Sequence changes in a minibinder designed against a fungal mitochondrial inner membrane protease subunit

Target, a mitochondrial inner membrane protease subunit from Sordariomyceta (possibly a single domain): MPLPQFLKHRHASAPLLILSTTLKTFFFTHLFLTHIYTLKATRGPSMLPTLEVFGDSVLISRYFRRGRDVKVGDVVSFDSVVVAGEEVIKRVVGMQGDFVVLQDEAGRGEKMLQVPEGHCWVVGDNLSASRDSRHFGPMPMAVIKGKVVAKVFPWSERRWMADGLRLVETY

Starting design, a 68-residue minibinder: SEERLEQLLKDHEEARDRLERGDEEARATAKELGVEILRLPNDPEGRVYTMRISGSVDQVLAFLKAIQ

Computed backbone of the complex, before any changes:
Amino acid sequence: MPLPQFLKHRHASAPLLILSTTLKTFFFTHLFLTHIYTLKATRGPSMLPTLEVFGDSVLISRYFRRGRDVKVGDVVSFDSVVVAGEEVIKRVVGMQGDFVVLQDEAGRGEKMLQVPEGHCWVVGDNLSASRDSRHFGPMPMAVIKGKVVAKVFPWSERRWMADGLRLVETY
Amino acid sequence: SEERLEQLLKDHEEARDRLERGDEEARATAKELGVEILRLPNDPEGRVYTMRISGSVDQVLAFLKAIQ
């Protein structure tokens, strides 16, 4: 039984397999981390109490860019038109074809509008401190950069952003 | 189309009031017609909410008439 032949064959096959698997794993891990998800620090009062004014970091899925598979209740990110390079986070409360009802604080009247095709309606969870679609109108879904899927930091407060809007109930 | 939207807004206020009162018949009828009213969990005053309609404006008007 040729020990050197057997050992040489196994030795050559094992190092190449390990190297190939390691390179494949690194490549797909790198692709996943750079093209699919982004970790972003958040600031501002507009998403209280869902996101704190400071200190929170969120995980953003880029799969949902341009509004892909975005649903009512999702939290999305998009580029601010006011501050260049700033990514803003708001909640989708209406998709194309939905009707959004806004109460006028000054009066008893309600304003209803239908979200146009290719658009969505976004608001901050803290309505009093948010500048959103109530101020700039329907937002094109194409400007969506991703969906916030989780709050990750602080690590002790980590949670999924799976909660949606609620059906109207009297308490 | 603008007239239809104005009528829908007026009828929506009535439907919202019934749904907020917890009228089970109104909720069952809304679900049957494919009308959902959604709001933010931290907006108890209902300053912003969404009415999702699977059908047309005519279906919403039929819903509002059915709960009269």

The site comprises target strands spanning Arg91 to Gln114, loop residues such as Leu127, and the segment from Gly164 to Glu169. The binder's second strand pairs with the target backbone at Phe99 and Val101, while its first strand and the following loop pair with Val168 and Arg166. Its first helix lies across target Phe99, Val101 and Glu110 to Met112. All structures and binding effects here are computed, not measured, and may be mistaken. Each step makes a change to the working design, the best so far, and is compared with it.

In the first step, L38E is predicted to be strongly deleterious. Binder Leu38, in the first strand, rests against target Leu165 and Leu167, and with glutamate the complex cannot be modelled reliably. A carboxylate between these leucines probably gives up both hydrophobic contact and hydration, with no charged partner to compensate.

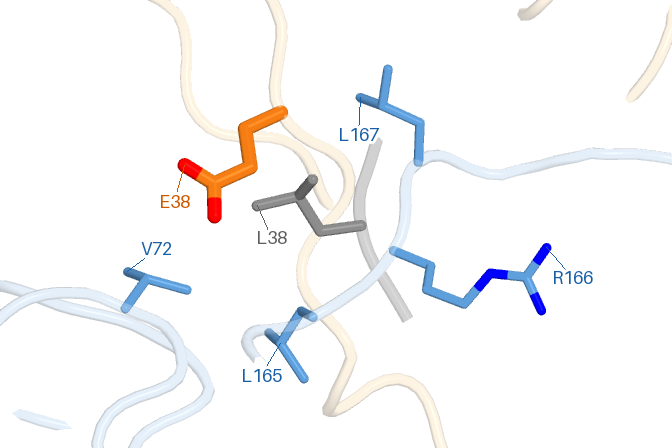
L38E laid onto the earlier pose near target Leu165, Arg166 and Leu167, with the old side chain gray, the new one orange and target residues blue. Each close-up shows one of several predicted models, with close polar atoms joined by dashes; the text goes by what most predictions agree on, which may be fewer bonds.

V57R leaves predicted binding about the same. Binder Val57, in the third helix, only grazes target Phe99, and arginine finds no lasting partner. Binder Val35 and Ile37 gain backbone hydrogen bonds to target Tyr171 and Glu169, while the first helix loses some packing. The position appears peripheral enough to tolerate a charge. The starting design is retained.

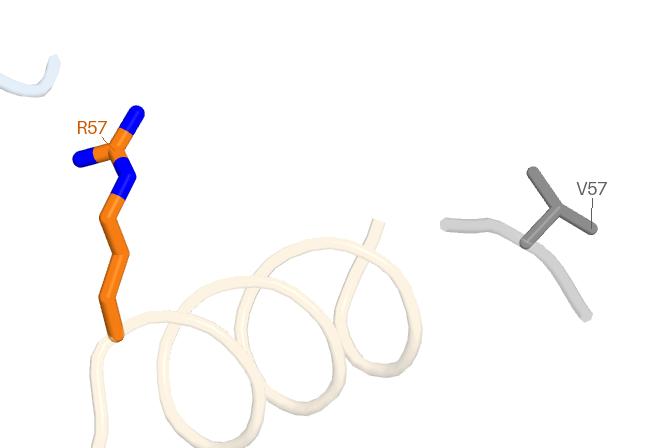
V57R, with the old binder laid onto the new pose and no target residue near enough to draw.

T50D gives a much poorer predicted binder. Binder Thr50, in the second strand, hydrogen bonds to the backbone of target Val93 and packs against Val93 and Asp98. No dependable pose emerges with aspartate, which lacks the hydroxyl donor, is less suited to a strand and would bring negative charge close to target Asp98.

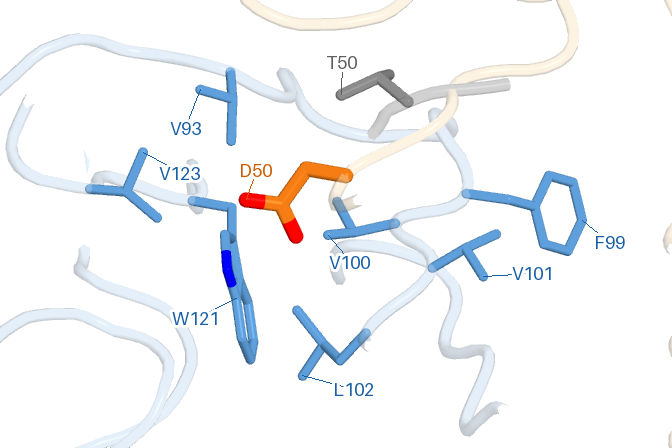
T50D laid onto the earlier pose, near target Val93, Val100, Leu102 and Val123.

T50Q, at the same position, ranks lower, and its placement on the target is also uncertain. Glutamine is uncharged and can donate a hydrogen bond, but is probably too long to reproduce the fit of threonine against target Val93. Together the variants suggest that size and shape matter here, with a further penalty for negative charge.

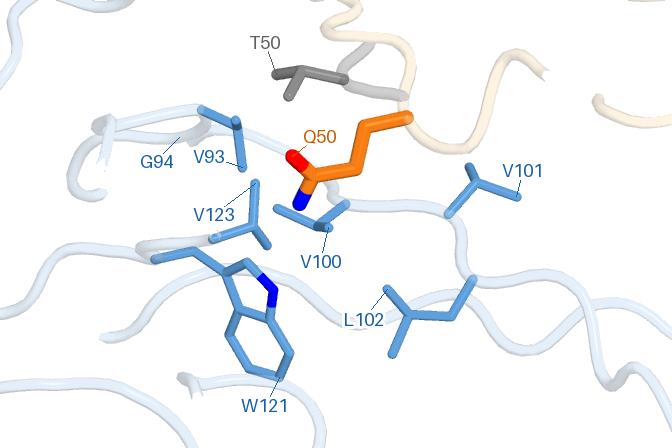
T50Q laid onto the earlier pose, near target Val93, Gly94, Val100 and Leu102.

E20L is predicted to be neutral. Binder Glu20, in the first helix, touches target Val168, but leucine does not hold that contact despite being more hydrophobic. Earlier in the helix, binder Glu2 and Glu6 gain packing on target Leu113 and Met112, while Leu8 leaves Met112. Contacts seem to be redistributed without net benefit, and the change is dropped.

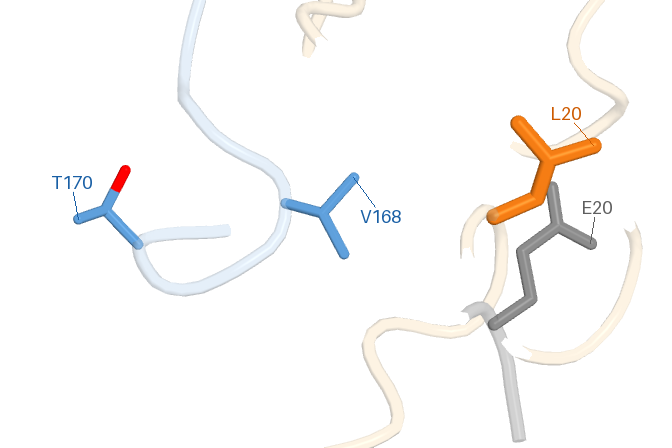
E20L with target Val168 and Thr170.

With H12L, the design ranks about level. Binder His12, in the first helix, lies on target Val101 and Met112, whereas leucine lies on Phe99 and Met112. A nonpolar side chain suits this patch, but binder Leu5, Leu8 and Leu9 each lose some packing, which may offset any gain. His12 is retained.

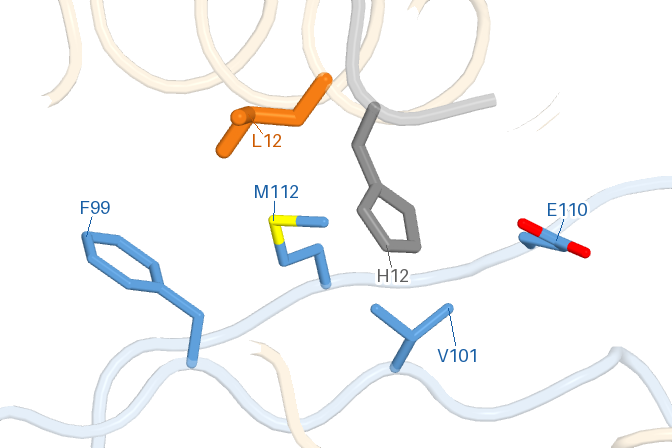
H12L with target Phe99, Val101, Glu110 and Met112.

L19K makes little difference to predicted binding. Binder Leu19, in the first helix, brushes target Val168, and lysine makes no persistent contact. The pose shifts, bringing binder Pro41 against target Gly164 and loosening the start of the helix. The leucine's marginal contact seems dispensable, but the change offers no advantage and is set aside.

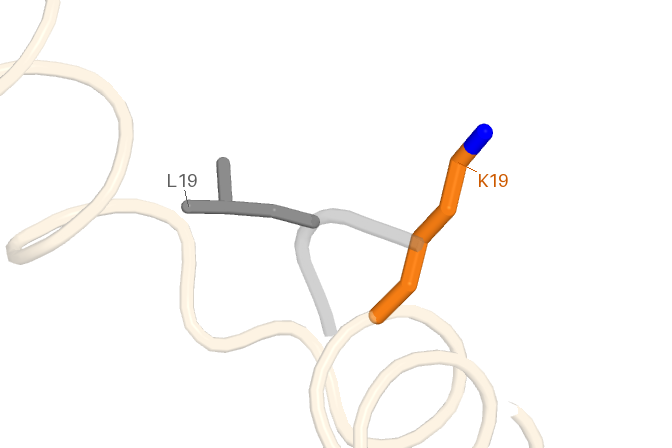
L19K, with the old binder laid onto the new pose and no target residue within drawing range.

For M51K, predicted binding is weaker. Binder Met51, in the second strand, forms a backbone hydrogen bond with target Phe99, and the lysine variant has no trustworthy pose. Lysine could make the same bond, so the side chain is the likely cause. Its charge may be poorly accommodated beside the hydrophobic target surface or within the binder itself.

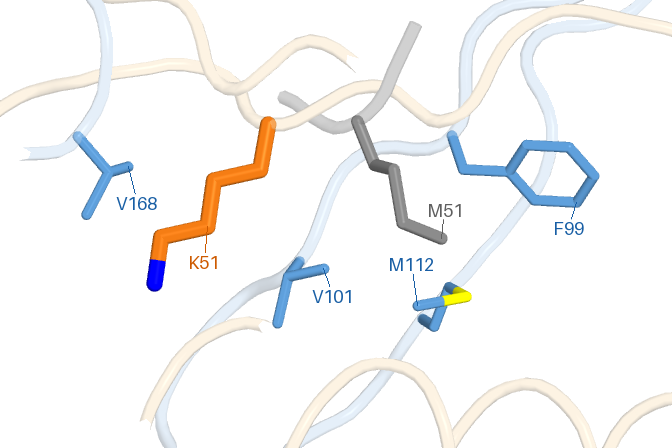
M51K laid onto the earlier pose, near target Phe99, Val101, Met112 and Val168.

R52F ranks far lower. Binder Arg52, also in the second strand, forms a salt bridge with target Asp98 and packs against Asp98 and Val72. With phenylalanine the binding mode is unresolved. The ring cannot pair with a carboxylate and may crowd it, whereas arginine supplies both a flexible aliphatic stem and a complementary charge.

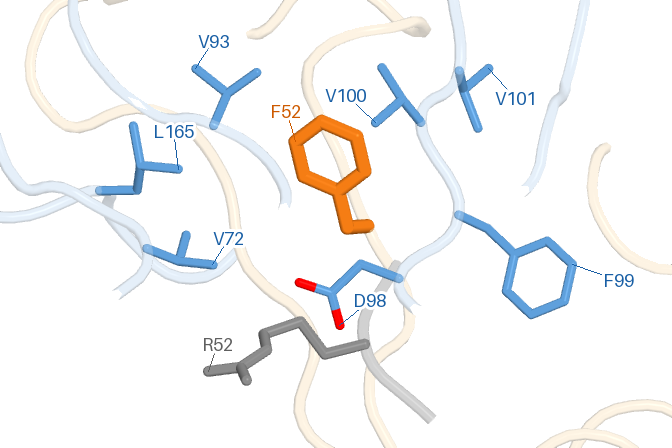
R52F laid onto the earlier pose, near target Val72, Val93 and Asp98.

R39Y is predicted to be strongly beneficial. Binder Arg39, in the loop after the first strand, engages the target through a backbone hydrogen bond to Arg166. Tyrosine keeps this bond and adds packing against Arg166 and Val168. The ring plausibly covers their nonpolar surfaces while removing a positive charge next to a target arginine. Elsewhere, binder Pro41 gains contact with target Gly164, and binder Arg47 loses its hydrogen bond to target Ser128. The R39Y variant becomes the working design.

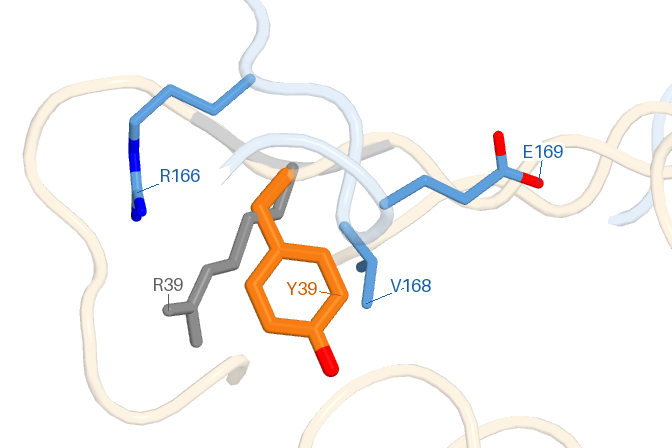
R39Y with target Arg166, Val168 and Glu169.

On this background, P41E has no clear effect on predicted binding. Binder Pro41, in the same loop, touches target Gly164. Glutamate, which unlike proline has a backbone NH, forms a main-chain hydrogen bond with Gly164 and packs on target Arg166. Although the first helix also gains contacts, binder Tyr49 loses its packing on target Val101 and binder Arg52 its salt bridge to Asp98. Gains and losses appear to cancel, and proline stays.

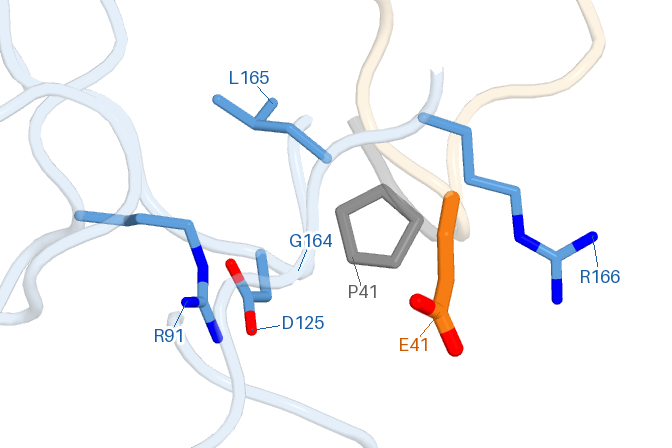
P41E with target Arg91, Gly164, Leu165 and Arg166.

E13R is a poorer predicted binder than the working design. Binder Glu13, in the first helix, lies near the like charge of target Glu110, so charge reversal might seem helpful. Arginine, however, hardly reaches Glu110, and binder Val57 loses contact with target Phe99. The contacts do not fully explain the decline, although Glu110 already has a partner in binder Arg16, which a nearby arginine might repel.

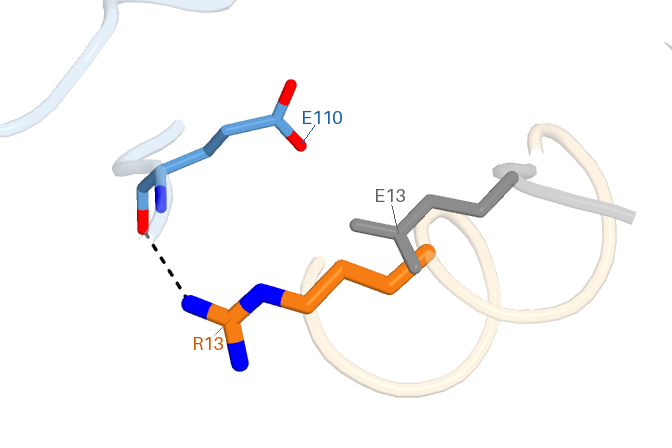
E13R with target Glu110.

With H12R, predicted binding is much weaker. In the working design, binder His12 packs from the first helix onto target Met112, and the arginine variant cannot be placed with confidence. Since leucine is tolerated here in the starting design, the imidazole itself seems inessential. A long, charged side chain probably fits badly over this hydrophobic patch.

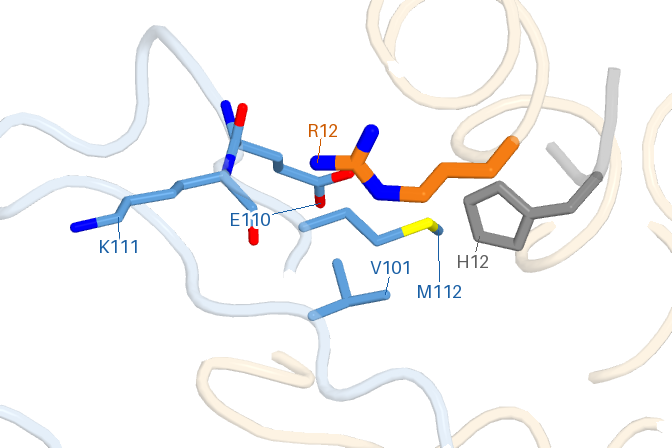
H12R laid onto the earlier pose, near target Val101, Glu110, Lys111 and Met112.

L8F is predicted to be deleterious. Binder Leu8, in the first helix, contacts target Phe99 and Met112, but phenylalanine keeps only Met112. Binder Leu5 also comes away from both residues, and Leu9 from target Glu110. The larger, rigid ring may prop the helix off the surface, so that added hydrophobic bulk yields less packing overall.

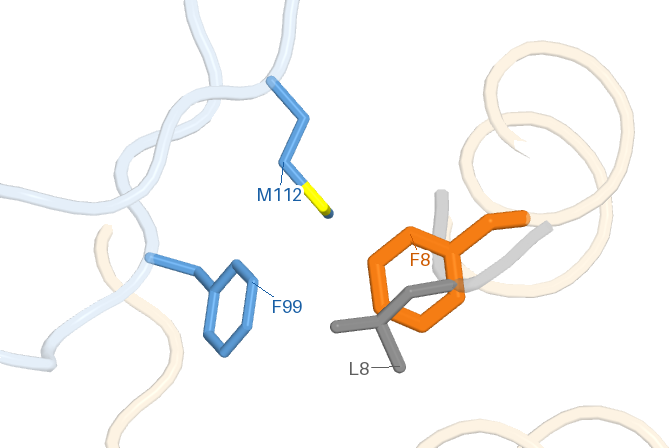
L8F with target Phe99 and Met112.

V35K ranks far below the working design. Binder Val35, in the first strand, has no consistent target contact, yet the lysine variant lacks a reliable pose. No lost interaction accounts for this. Valine favors strands and may help to pack the binder's own fold, positioning the neighboring residues that pair with the target.

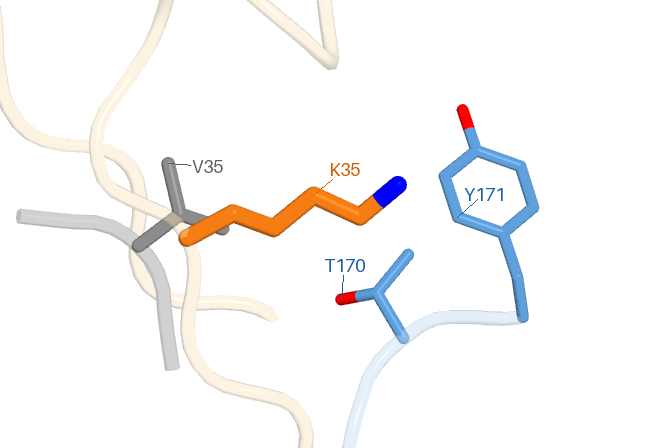
V35K laid onto the earlier pose, near target Thr170 and Tyr171.

A66K gives a much better predicted binder. Binder position 66, in the third helix, makes no sustained target contact as either alanine or lysine. The gains appear elsewhere, with binder Leu19 and Glu20 settling onto target Val168, and binder Pro41 onto target Arg91. The effect is presumably indirect, perhaps through the binder's fold or overall charge, and the contacts do not reveal its cause. The working design now carries R39Y+A66K.

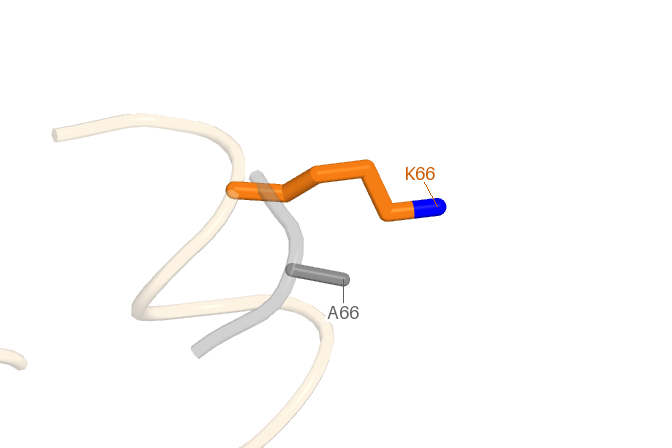
A66K, with no target residue close enough to draw.

P41E, applied to this new working design, ranks lower. Binder Pro41 now packs on target Arg91. Glutamate trades that contact for a backbone hydrogen bond to target Gly164, packing on Gly164 and Arg166, and a salt bridge with Arg166. Despite further gains nearby and in the first helix, binder Leu5, Leu38 and Tyr49 lose packing on target Leu113, Leu165 and Val101, respectively. On both backgrounds, then, local polar gains come with losses elsewhere, possibly because proline holds the loop in a useful shape. The change is not kept.

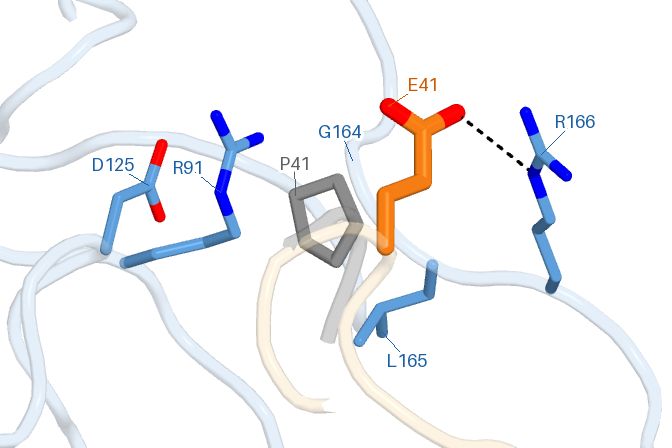
P41E on the R39Y+A66K background, with target Arg91, Gly164, Leu165 and Arg166.

The best design overall is R39Y+A66K, which ranks far higher than the start and has a confidently predicted interface.

Final sequence: SEERLEQLLKDHEEARDRLERGDEEARATAKELGVEILYLPNDPEGRVYTMRISGSVDQVLAFLKKIQ

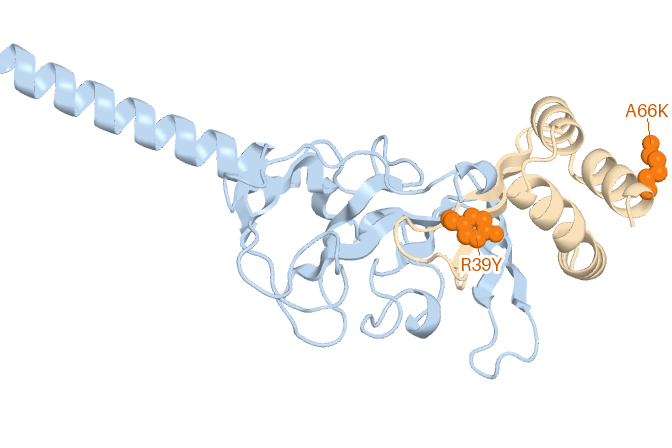
The final complex, with the target pale blue, the binder pale orange and the R39Y and A66K side chains as orange spheres.

For this target, the predictions favor a binder that pairs its backbone with target Phe99, Val101 and Gln103 on one side and Arg166 and Val168 on the other. At binder position 38 they favor a hydrophobic residue against target Leu165 and Leu167, and at 39 an aromatic ring beside Val168. Position 50 suits a compact hydroxyl donor such as threonine for the backbone of target Val93, and position 52 an arginine for Asp98. Over target Phe99 and Met112, the modelled helix prefers moderately sized, uncharged side chains, with leucine at 8 and histidine or leucine at 12. Proline at 41 and lysine at 66 are worth keeping, the latter for an unexplained, apparently indirect benefit.

The predictions disfavor the charged residues tried at binder positions 12, 35, 38, 50 and 51, extra bulk at 8 or 50, and an aromatic ring at 52. The substitutions at 19, 20 and 57 matter little. Reversing the charge at 13 or adding a salt bridge at 41 brings no predicted gain, so a promising local interaction is best judged together with the packing across the rest of the interface.